The target is ribonuclease HII from Francisella tularensis subsp. mediasiatica.

Target sequence: MIILGIDEAGRGPLSGPVVAAGVILDQDKIIDGLADSKKLTEKKRQSLYQQIITHAKAYTIVEINPQQIDELNILQATLKAMHQVANNLERQFDKVLVDGNKLPNWDYNSEAIVKGDSKIIEISAASILAKVHRDNICLEHDRLYPQYGFAKHKGYPTKEHLENIKKYGVLDIHRKSYKPVQVLLNE

Starting nanobody, numbered sequentially along the chain: EVQLVESGGGLVQPGRSLTLSCAASGSISDDDFMGWYRQAPGKQRELVAAIFDEGTDYADSVKGRFTISRDNAKNSIYLQMNSLRPEDTALYYCARADPDGGYDVYWGQGTQVTVSS

A model of the two together, with the target as the first chain:
Amino acid sequence: MIILGIDEAGRGPLSGPVVAAGVILDQDKIIDGLADSKKLTEKKRQSLYQQIITHAKAYTIVEINPQQIDELNILQATLKAMHQVANNLERQFDKVLVDGNKLPNWDYNSEAIVKGDSKIIEISAASILAKVHRDNICLEHDRLYPQYGFAKHKGYPTKEHLENIKKYGVLDIHRKSYKPVQVLLNE
Amino acid sequence: EVQLVESGGGLVQPGRSLTLSCAASGSISDDDFMGWYRQAPGKQRELVAAIFDEGTDYADSVKGRFTISRDNAKNSIYLQMNSLRPEDTALYYCARADPDGGYDVYWGQGTQVTVSS
């Protein structure tokens, strides 16, 4: 049975895209360390990212940007990203295992696995891809807008992030439908 | 409807420790923003500590003394408060913001912490 694992990253941040990733692992190319993905150092996570893109049978990464999040809402944006992940890998898997408690409305043979990133190695691999990909987007945002602290807070509503939005303004990369951002837009 | 119940407040001497806890009525996840806020008389409510998927955030005045933690199996967050000072005296509130609801914030009723000799 060929398993596609899907996970996402970036539902909570005030800025940047939500990212979904899908991974089909190669049974002949074992990647050590996937079972403990949540407890990884950043250095180890980067190493596993490189091993996954090198040794996985297939993978894909899908972003949904802040404007689409604002149009849909974060739940529907996340489900849309996961749906596109499965569609990108169509006919390469027998079953899809999705982290969490909700599935897209699709005809695939599938199951939602609560805390699946700690239980299912394909979901753990997808979790690593989504997180590292999104962290790299945050580094680029930090380069473009160095006054906001994106490299450190990854867009989450830290004190630093909220103070800097108040001081320097709401950016196009901010999710304007999120209440902390809406409050700062209303002068 | 999400309910948050704080406990663990009390009267303590300066330099002592307290642990606050907050139990949520529904499941919490790493995606949820959860945090502790406090309000001293005559002051605005301020963030004390927050926990989210990528880590934690602390007010400067409590850094190194307070630690937030989360136990998703018990639907709870905790605030370990060490080396308490009189200026930590306040009503402490648990807060939860759910991304799916556009970051609607849910508040507990508050638990009083008083640091006095």

Every structure and binding change described here is a computational prediction, not a measurement.

The first mutant is p.Phe52Tyr, in the binder's CDR2 loop, and its predicted grip on the target tightens. Phe52 rests against target Tyr156 and Thr158. Tyrosine keeps both contacts and also reaches target His153, so the gain may come from a ring that covers more of this patch. This mutant becomes the reference, the best design so far, on which new swaps are made and judged.

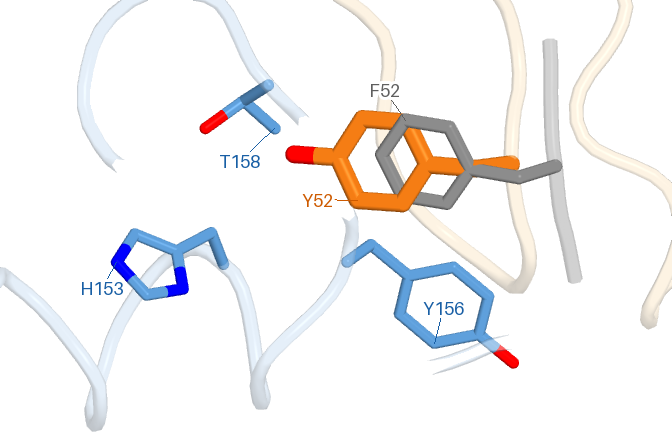
The p.Phe52Tyr swap, with the old side chain in gray, the new one in orange, and target His153, Tyr156 and Thr158 in blue. Each close-up shows one of several predicted models, with close polar atoms joined by dashes; the text goes by what most predictions agree on, which may be fewer bonds.

For p.Asp31Tyr, in CDR1, predicted binding is far lower. Although Asp31 sits near the like-charged target Glu8, it forms a salt bridge with target Arg11 and a hydrogen bond with target Tyr156. Tyrosine gives up both and only grazes the target's Glu8 and Asp99, and the binder shifts position. A bulky ring seems a poor fit for this polar spot, and the swap is dropped.

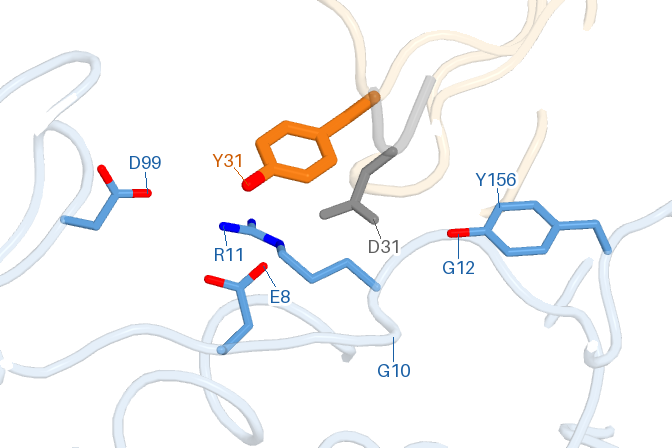
The p.Asp31Tyr swap among target Glu8, Arg11, Asp99 and Tyr156.

As a result of p.Gly102Trp, in CDR3, computed affinity is neither gained nor lost. Glycine only brushes target Lys179, while tryptophan lies against target Ser177. Elsewhere, binder Glu54 gains a salt bridge to target Lys154, but binder Asp31 and Tyr103 lose their respective contacts with target Tyr156 and Pro157. The changes may simply cancel, and the reference stands.

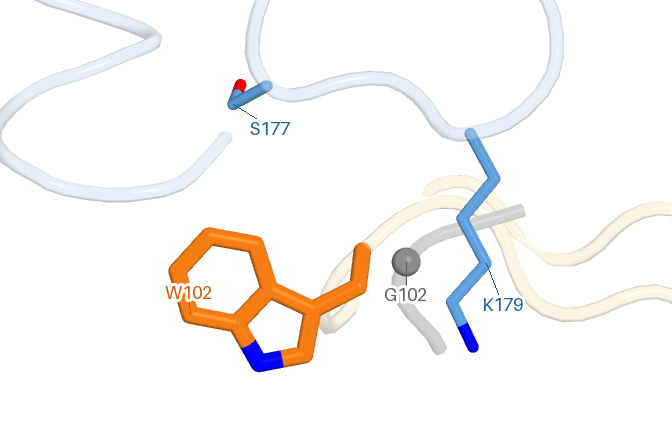
The p.Gly102Trp swap beside target Ser177 and Lys179.

According to the prediction, the p.Gly102Asp mutant binds far worse than the reference. An acid might be expected to pair with target Lys179, but this one hardly meets it. Next door, binder Tyr103 comes away from target Gly12 and Pro157, and binder Glu54 loses its salt bridge to target Lys131. Since tryptophan is tolerated here, the likely trouble is charge rather than size. Gly102 stays.

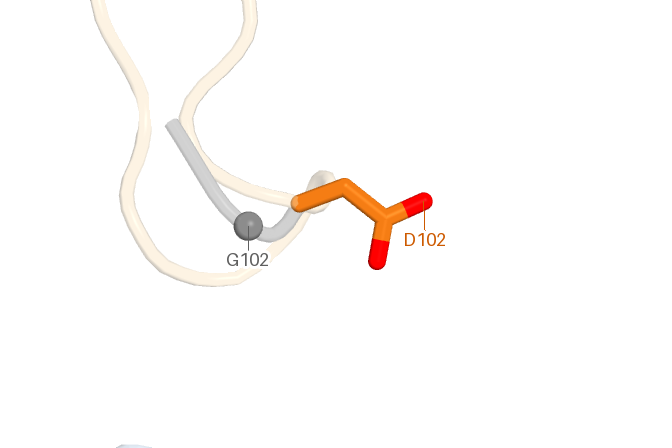
The p.Gly102Asp swap, with no target residue near enough to be drawn.

The modelled grip of p.Asp53Trp, a CDR2 mutant, loosens. Asp53 pairs with target Lys131 and leans on target Tyr156. Tryptophan touches both and adds target Lys38, but it cannot form the salt bridge, and binder Glu54 also loses its pairing with target Arg45. Extra surface appears to be a poor trade for charge in this basic region, so the aspartate is kept.

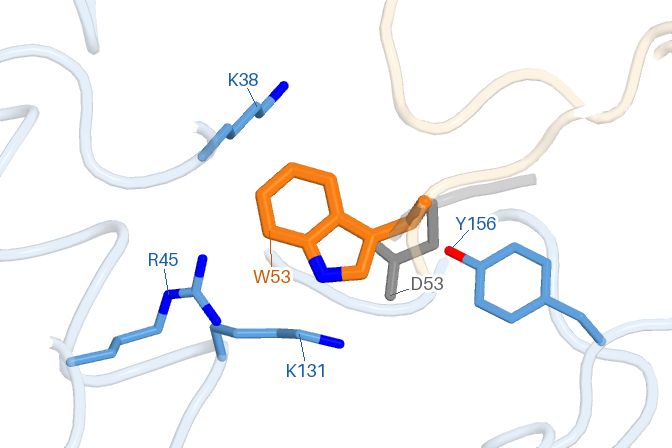
The p.Asp53Trp swap with target Lys38, Arg45, Lys131 and Tyr156.

For p.Phe33Tyr/p.Val105Asp, predicted binding is steady. In CDR1, Tyr33 sits on target Pro157 as phenylalanine does and adds a hydrogen bond to its backbone. Position 105, in CDR3, has no lasting contact with the target in either form. Binder Asp60 gains a salt bridge to target Lys159, while binder Glu54 loses the one to target Lys131. Neither swap is carried forward.

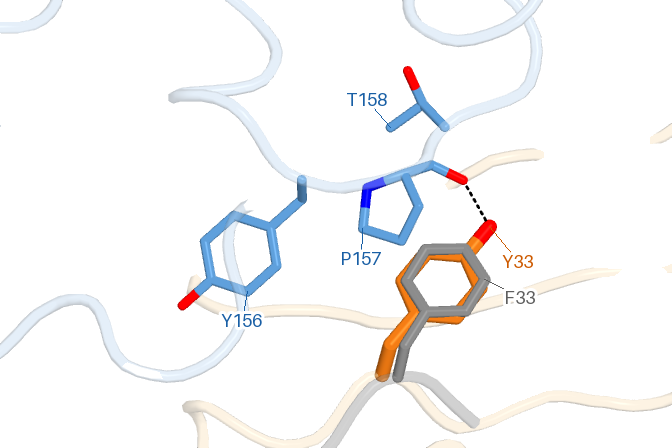
The p.Phe33Tyr swap against target Tyr156, Pro157 and Thr158.

As a result of p.Ser27Glu/p.Pro99Lys, predicted affinity falls. In CDR1, Glu27 turns a glancing contact with target Lys115 into a salt bridge. In CDR3, Pro99 nestles against target Arg11, Gly12 and Tyr178, whereas lysine keeps only Arg11, a neighbor of like charge. Losing proline's compact, rigid ring could outweigh the new bridge, though the swaps are not tested separately. Both are discarded.

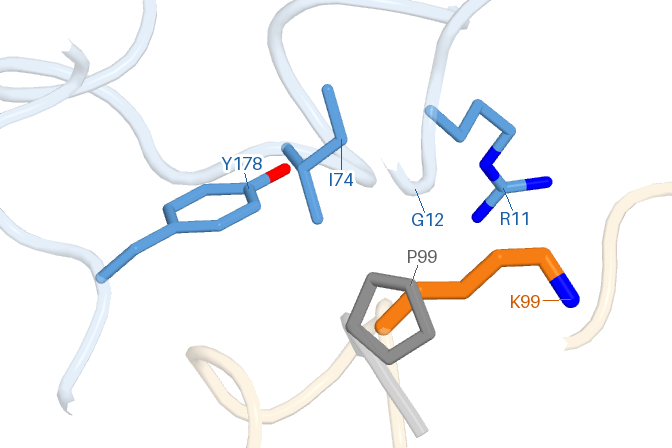
The p.Pro99Lys swap near target Arg11, Gly12, Ile74 and Tyr178.

According to the prediction, the CDR2 mutant p.Glu54Asp binds better than the reference. Both acids form salt bridges with target Arg45 and Lys131. The shorter one no longer lies along Lys131, and binder Asp53 takes up that contact. A less flexible side chain may hold the bridges more cheaply, but it also sits near the like-charged target Asp135, so the contacts do not fully explain the gain. This mutant is the new reference.

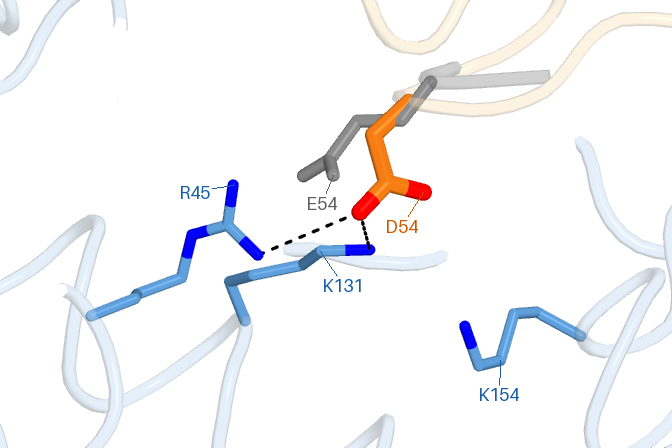
The p.Glu54Asp swap with target Arg45, Lys131 and Lys154.

The computed grip of the p.Tyr52Phe/p.Gly101Ser mutant tightens. Phenylalanine now touches the same target residues as tyrosine, His153, Tyr156 and Thr158, so the hydroxyl is not needed for that reach. In CDR3, Gly101 has no stable contact, but the backbone of Ser101 hydrogen-bonds to target Lys179, and binder Gly102 bonds to that lysine backbone to backbone. Binder Asp31 also gains a bond to the backbone of target Arg11. A better seated CDR3 is a plausible cause, although neither swap can take the credit alone. Both enter the reference.

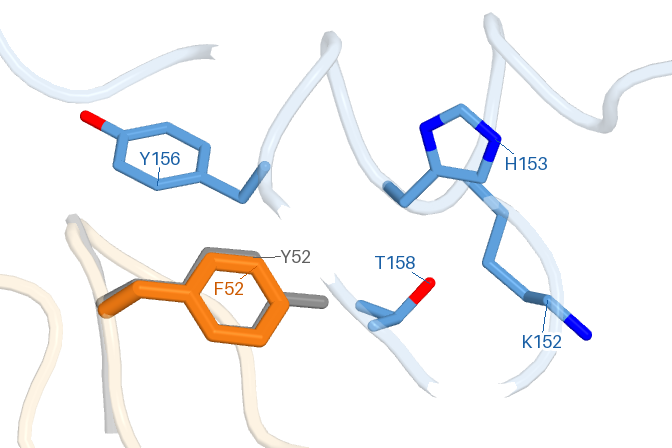
The p.Tyr52Phe swap beside target Lys152, His153, Tyr156 and Thr158.

For p.Asp57Glu, in CDR2, modelled binding holds steady. Asp57 touches target Thr158 and hydrogen-bonds to the backbone of target Lys159. The longer glutamate keeps these contacts, rests against Lys159 and reaches the backbone of target Glu160, while binder Ser101 loses its bond to target Lys179. The added reach brings no clear benefit, and Asp57 remains.

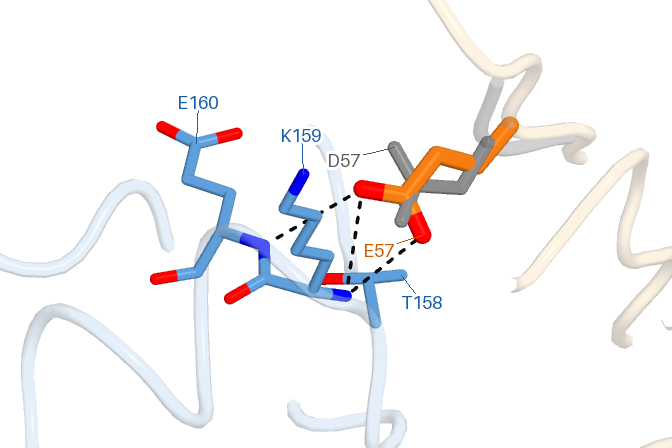
The p.Asp57Glu swap along target Thr158, Lys159 and Glu160.

As a result of p.Phe33Arg, a great deal of predicted affinity is lost. Phe33 covers target Tyr156 and Pro157. Arginine stays on Pro157 and bonds to its backbone but leaves Tyr156, and nearby polar contacts rearrange, with binder Asp53 losing its bridge to target Lys131. Tyrosine makes a similar backbone bond in a mutant that holds its own, which suggests that the aromatic ring is what matters. The reference keeps Phe33.

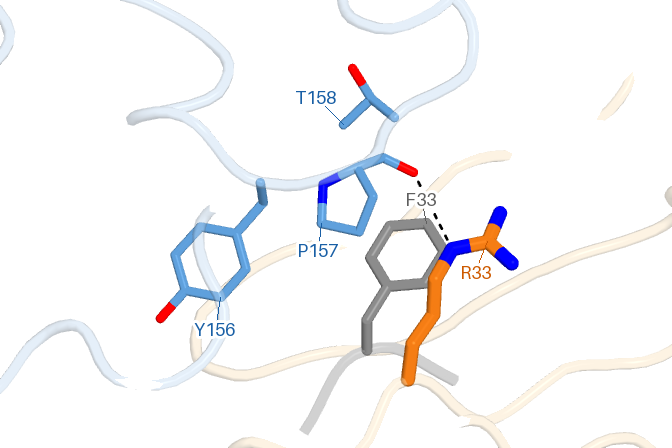
The p.Phe33Arg swap with target Tyr156, Pro157 and Thr158.

The prediction has p.Ser27Gln/p.Pro99Val binding worse than the reference. Gln27 gives up serine's faint contact with target Lys115, while Val99 keeps proline's contact with target Arg11 and adds target Ile74. Further away, binder Asp54 parts from target Arg45, and binder Ser101 loses its bond to target Lys179. Proline may be shaping CDR3 in a way valine cannot, though either swap could contribute. Neither is kept.

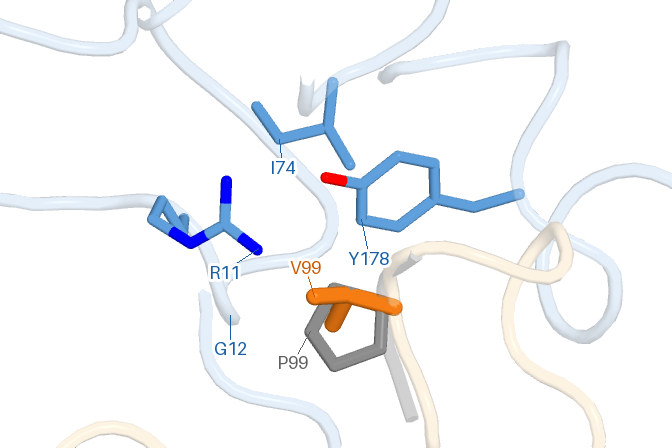
The p.Pro99Val swap near target Arg11, Gly12, Ile74 and Tyr178.

The predicted grip of p.Asp54Glu neither tightens nor loosens. Glutamate keeps the bridge to target Arg45, loses the one to target Lys131 and touches target Lys39, which also bonds to the backbone of binder Asp53. This reverses an earlier helpful swap at no clear cost, so the advantage of the shorter acid may depend on the rest of the binder. Asp54 stays.

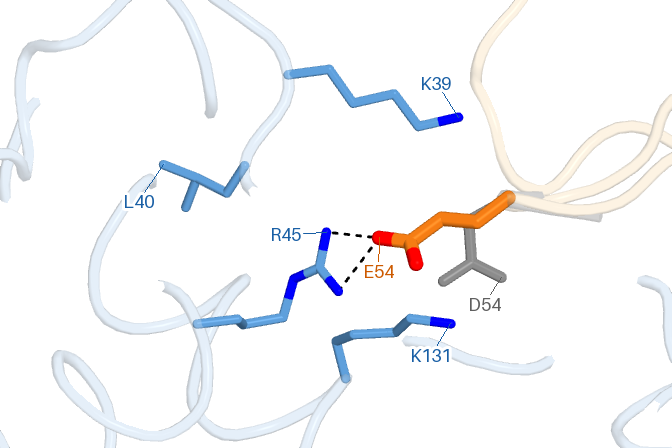
The p.Asp54Glu swap among target Lys39, Leu40, Arg45 and Lys131.

For p.Pro99Glu, computed binding is lower. Glutamate touches target Arg11, as proline does, and adds target Gly12, yet it forms no salt bridge with the arginine. These contacts do not explain the drop. Mutants carrying lysine, valine and glutamate here all fall behind, which points to proline's constraint on the backbone. The reference is unchanged.

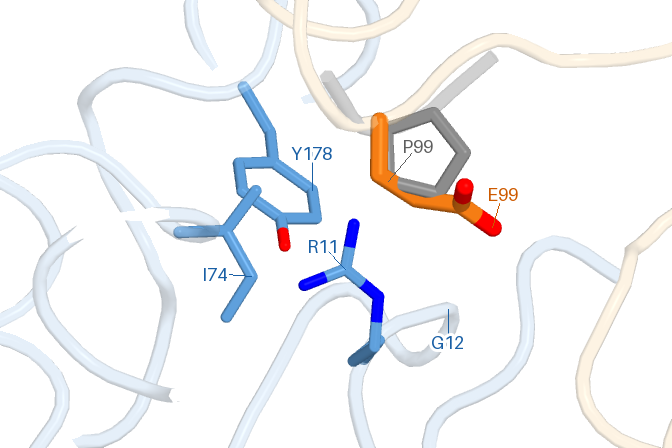
The p.Pro99Glu swap with target Arg11, Gly12, Ile74 and Tyr178.

As a result of p.Asp31Leu/p.Phe33Val, modelled affinity falls sharply. Asp31 hydrogen-bonds to target Tyr156 and to the backbone of target Arg11 and Gly12, whereas leucine merely leans on Tyr156. Val33 still meets target Pro157 but lacks phenylalanine's contact with Tyr156. The binder shifts, taking its Phe52 off Tyr156 and breaking the bridge between its Asp53 and target Lys131. These CDR1 residues probably help to position CDR2 as well, and both swaps are rejected.

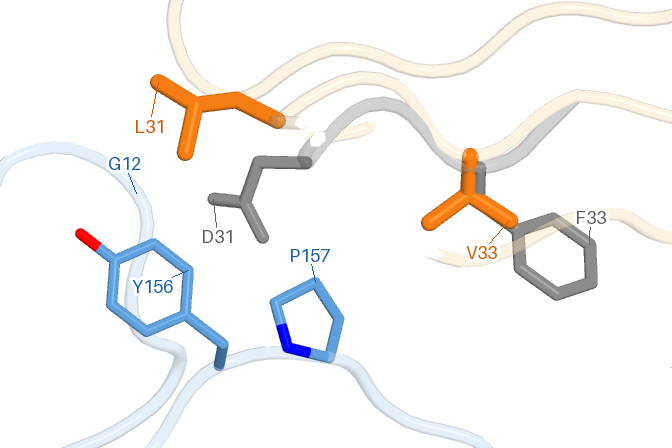
The p.Asp31Leu/p.Phe33Val swaps, with the old binder laid onto the new pose, beside target Gly12, Tyr156 and Pro157.

According to the prediction, p.Phe52Ile/p.Tyr103Phe binds far worse than the reference. Ile52 holds on to target Tyr156 and Thr158 but misses target His153. In CDR3, Phe103 still sits among target Gly12, Pro157, Tyr178 and Pro180, but it loses tyrosine's hydrogen bond to the Gly12 backbone and its contact with target Leu14. Binder Asp54 also loses its bridge to target Lys131. The missing ring, the missing hydroxyl or both could be responsible, and neither swap is adopted.

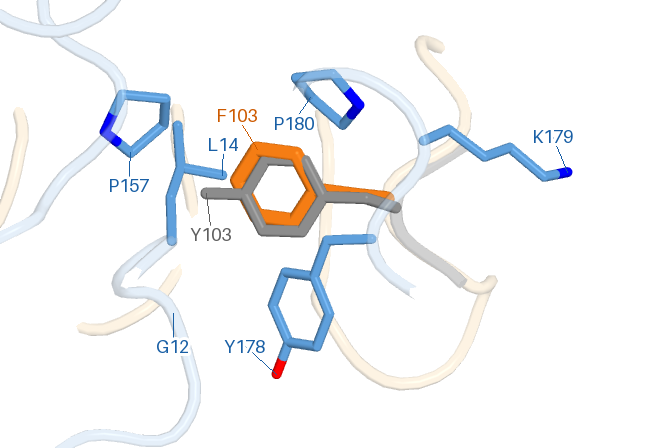
The p.Tyr103Phe swap among target Gly12, Leu14, Pro157, Tyr178 and Pro180.

The expected grip of p.Asp30Gln, in CDR1, is about the same as that of the reference. Aspartate only skims target Lys38, and glutamine settles against it. Binder Ser27 gains a hydrogen bond to target Lys115, but binder Asp31 loses its bonds to target Arg11 and Tyr156. The trade looks even, and Asp30 is retained.

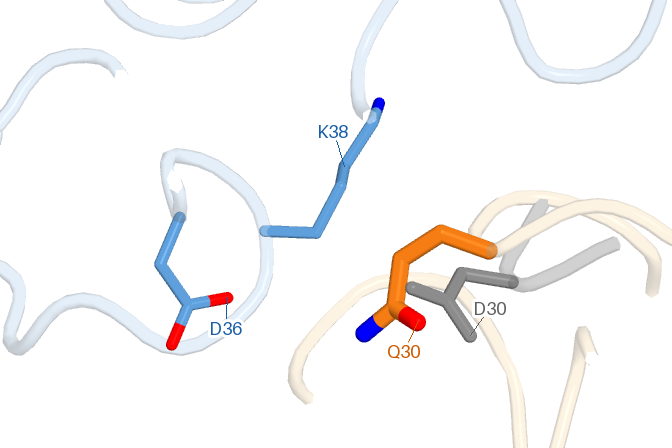
The p.Asp30Gln swap next to target Asp36 and Lys38.

The best design overall is p.Glu54Asp/p.Gly101Ser relative to the start, with position 52 back at phenylalanine. It is predicted to bind far better than the starting nanobody, and its interface is modelled with confidence.

Final sequence: EVQLVESGGGLVQPGRSLTLSCAASGSISDDDFMGWYRQAPGKQRELVAAIFDDGTDYADSVKGRFTISRDNAKNSIYLQMNSLRPEDTALYYCARADPDSGYDVYWGQGTQVTVSS

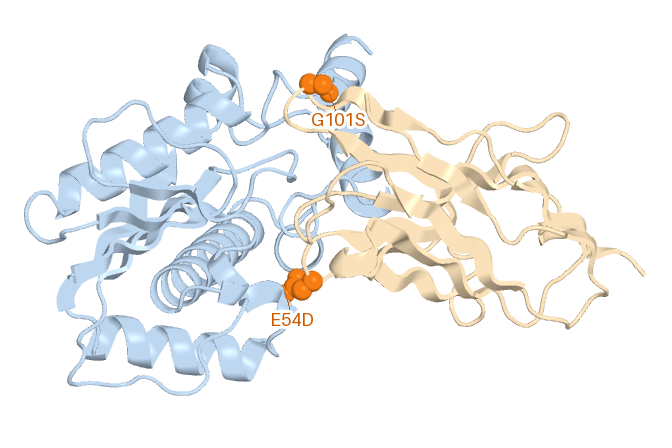
The whole final complex, with the target in pale blue, the binder in pale orange, and the changed binder side chains, Asp54 and Ser101, as orange spheres.

Against this target, the predictions favor aromatic side chains around its loop from His153 to Thr158. Binder Phe33 covers target Tyr156 and Pro157, and phenylalanine or tyrosine at binder position 52 spans target His153, Tyr156 and Thr158. Binder Tyr103 fits among target Leu14, Pro157, Tyr178 and Pro180 while bonding to the backbone of target Gly12.

Around these rings, the predictions favor well placed acids. Binder Asp31 bonds to target Tyr156 and the backbone of target Arg11 and Gly12, and binder Asp53 and either acid at position 54 serve the basic patch at target Arg45 and Lys131. Binder Asp57 meets the backbone of target Lys159, where glutamate does about as well. Binder Asp100 and Asp104 pair with target Arg11 and Lys179, though no swap tests them. CDR3 fares best with Pro99 in place and the backbone of Ser101 and Gly102 bonded to target Lys179.

The predictions argue against large nonpolar or aromatic residues at binder position 31, tryptophan at 53, aspartate at 102 and replacing Pro99. Mutants that remove the ring at 33, or the ring at 52 together with the hydroxyl at 103, also fare badly. Extra contacts at positions 30, 57 and 102 bring no clear predicted gain, so judge each new contact alongside whatever the rest of the interface gives up.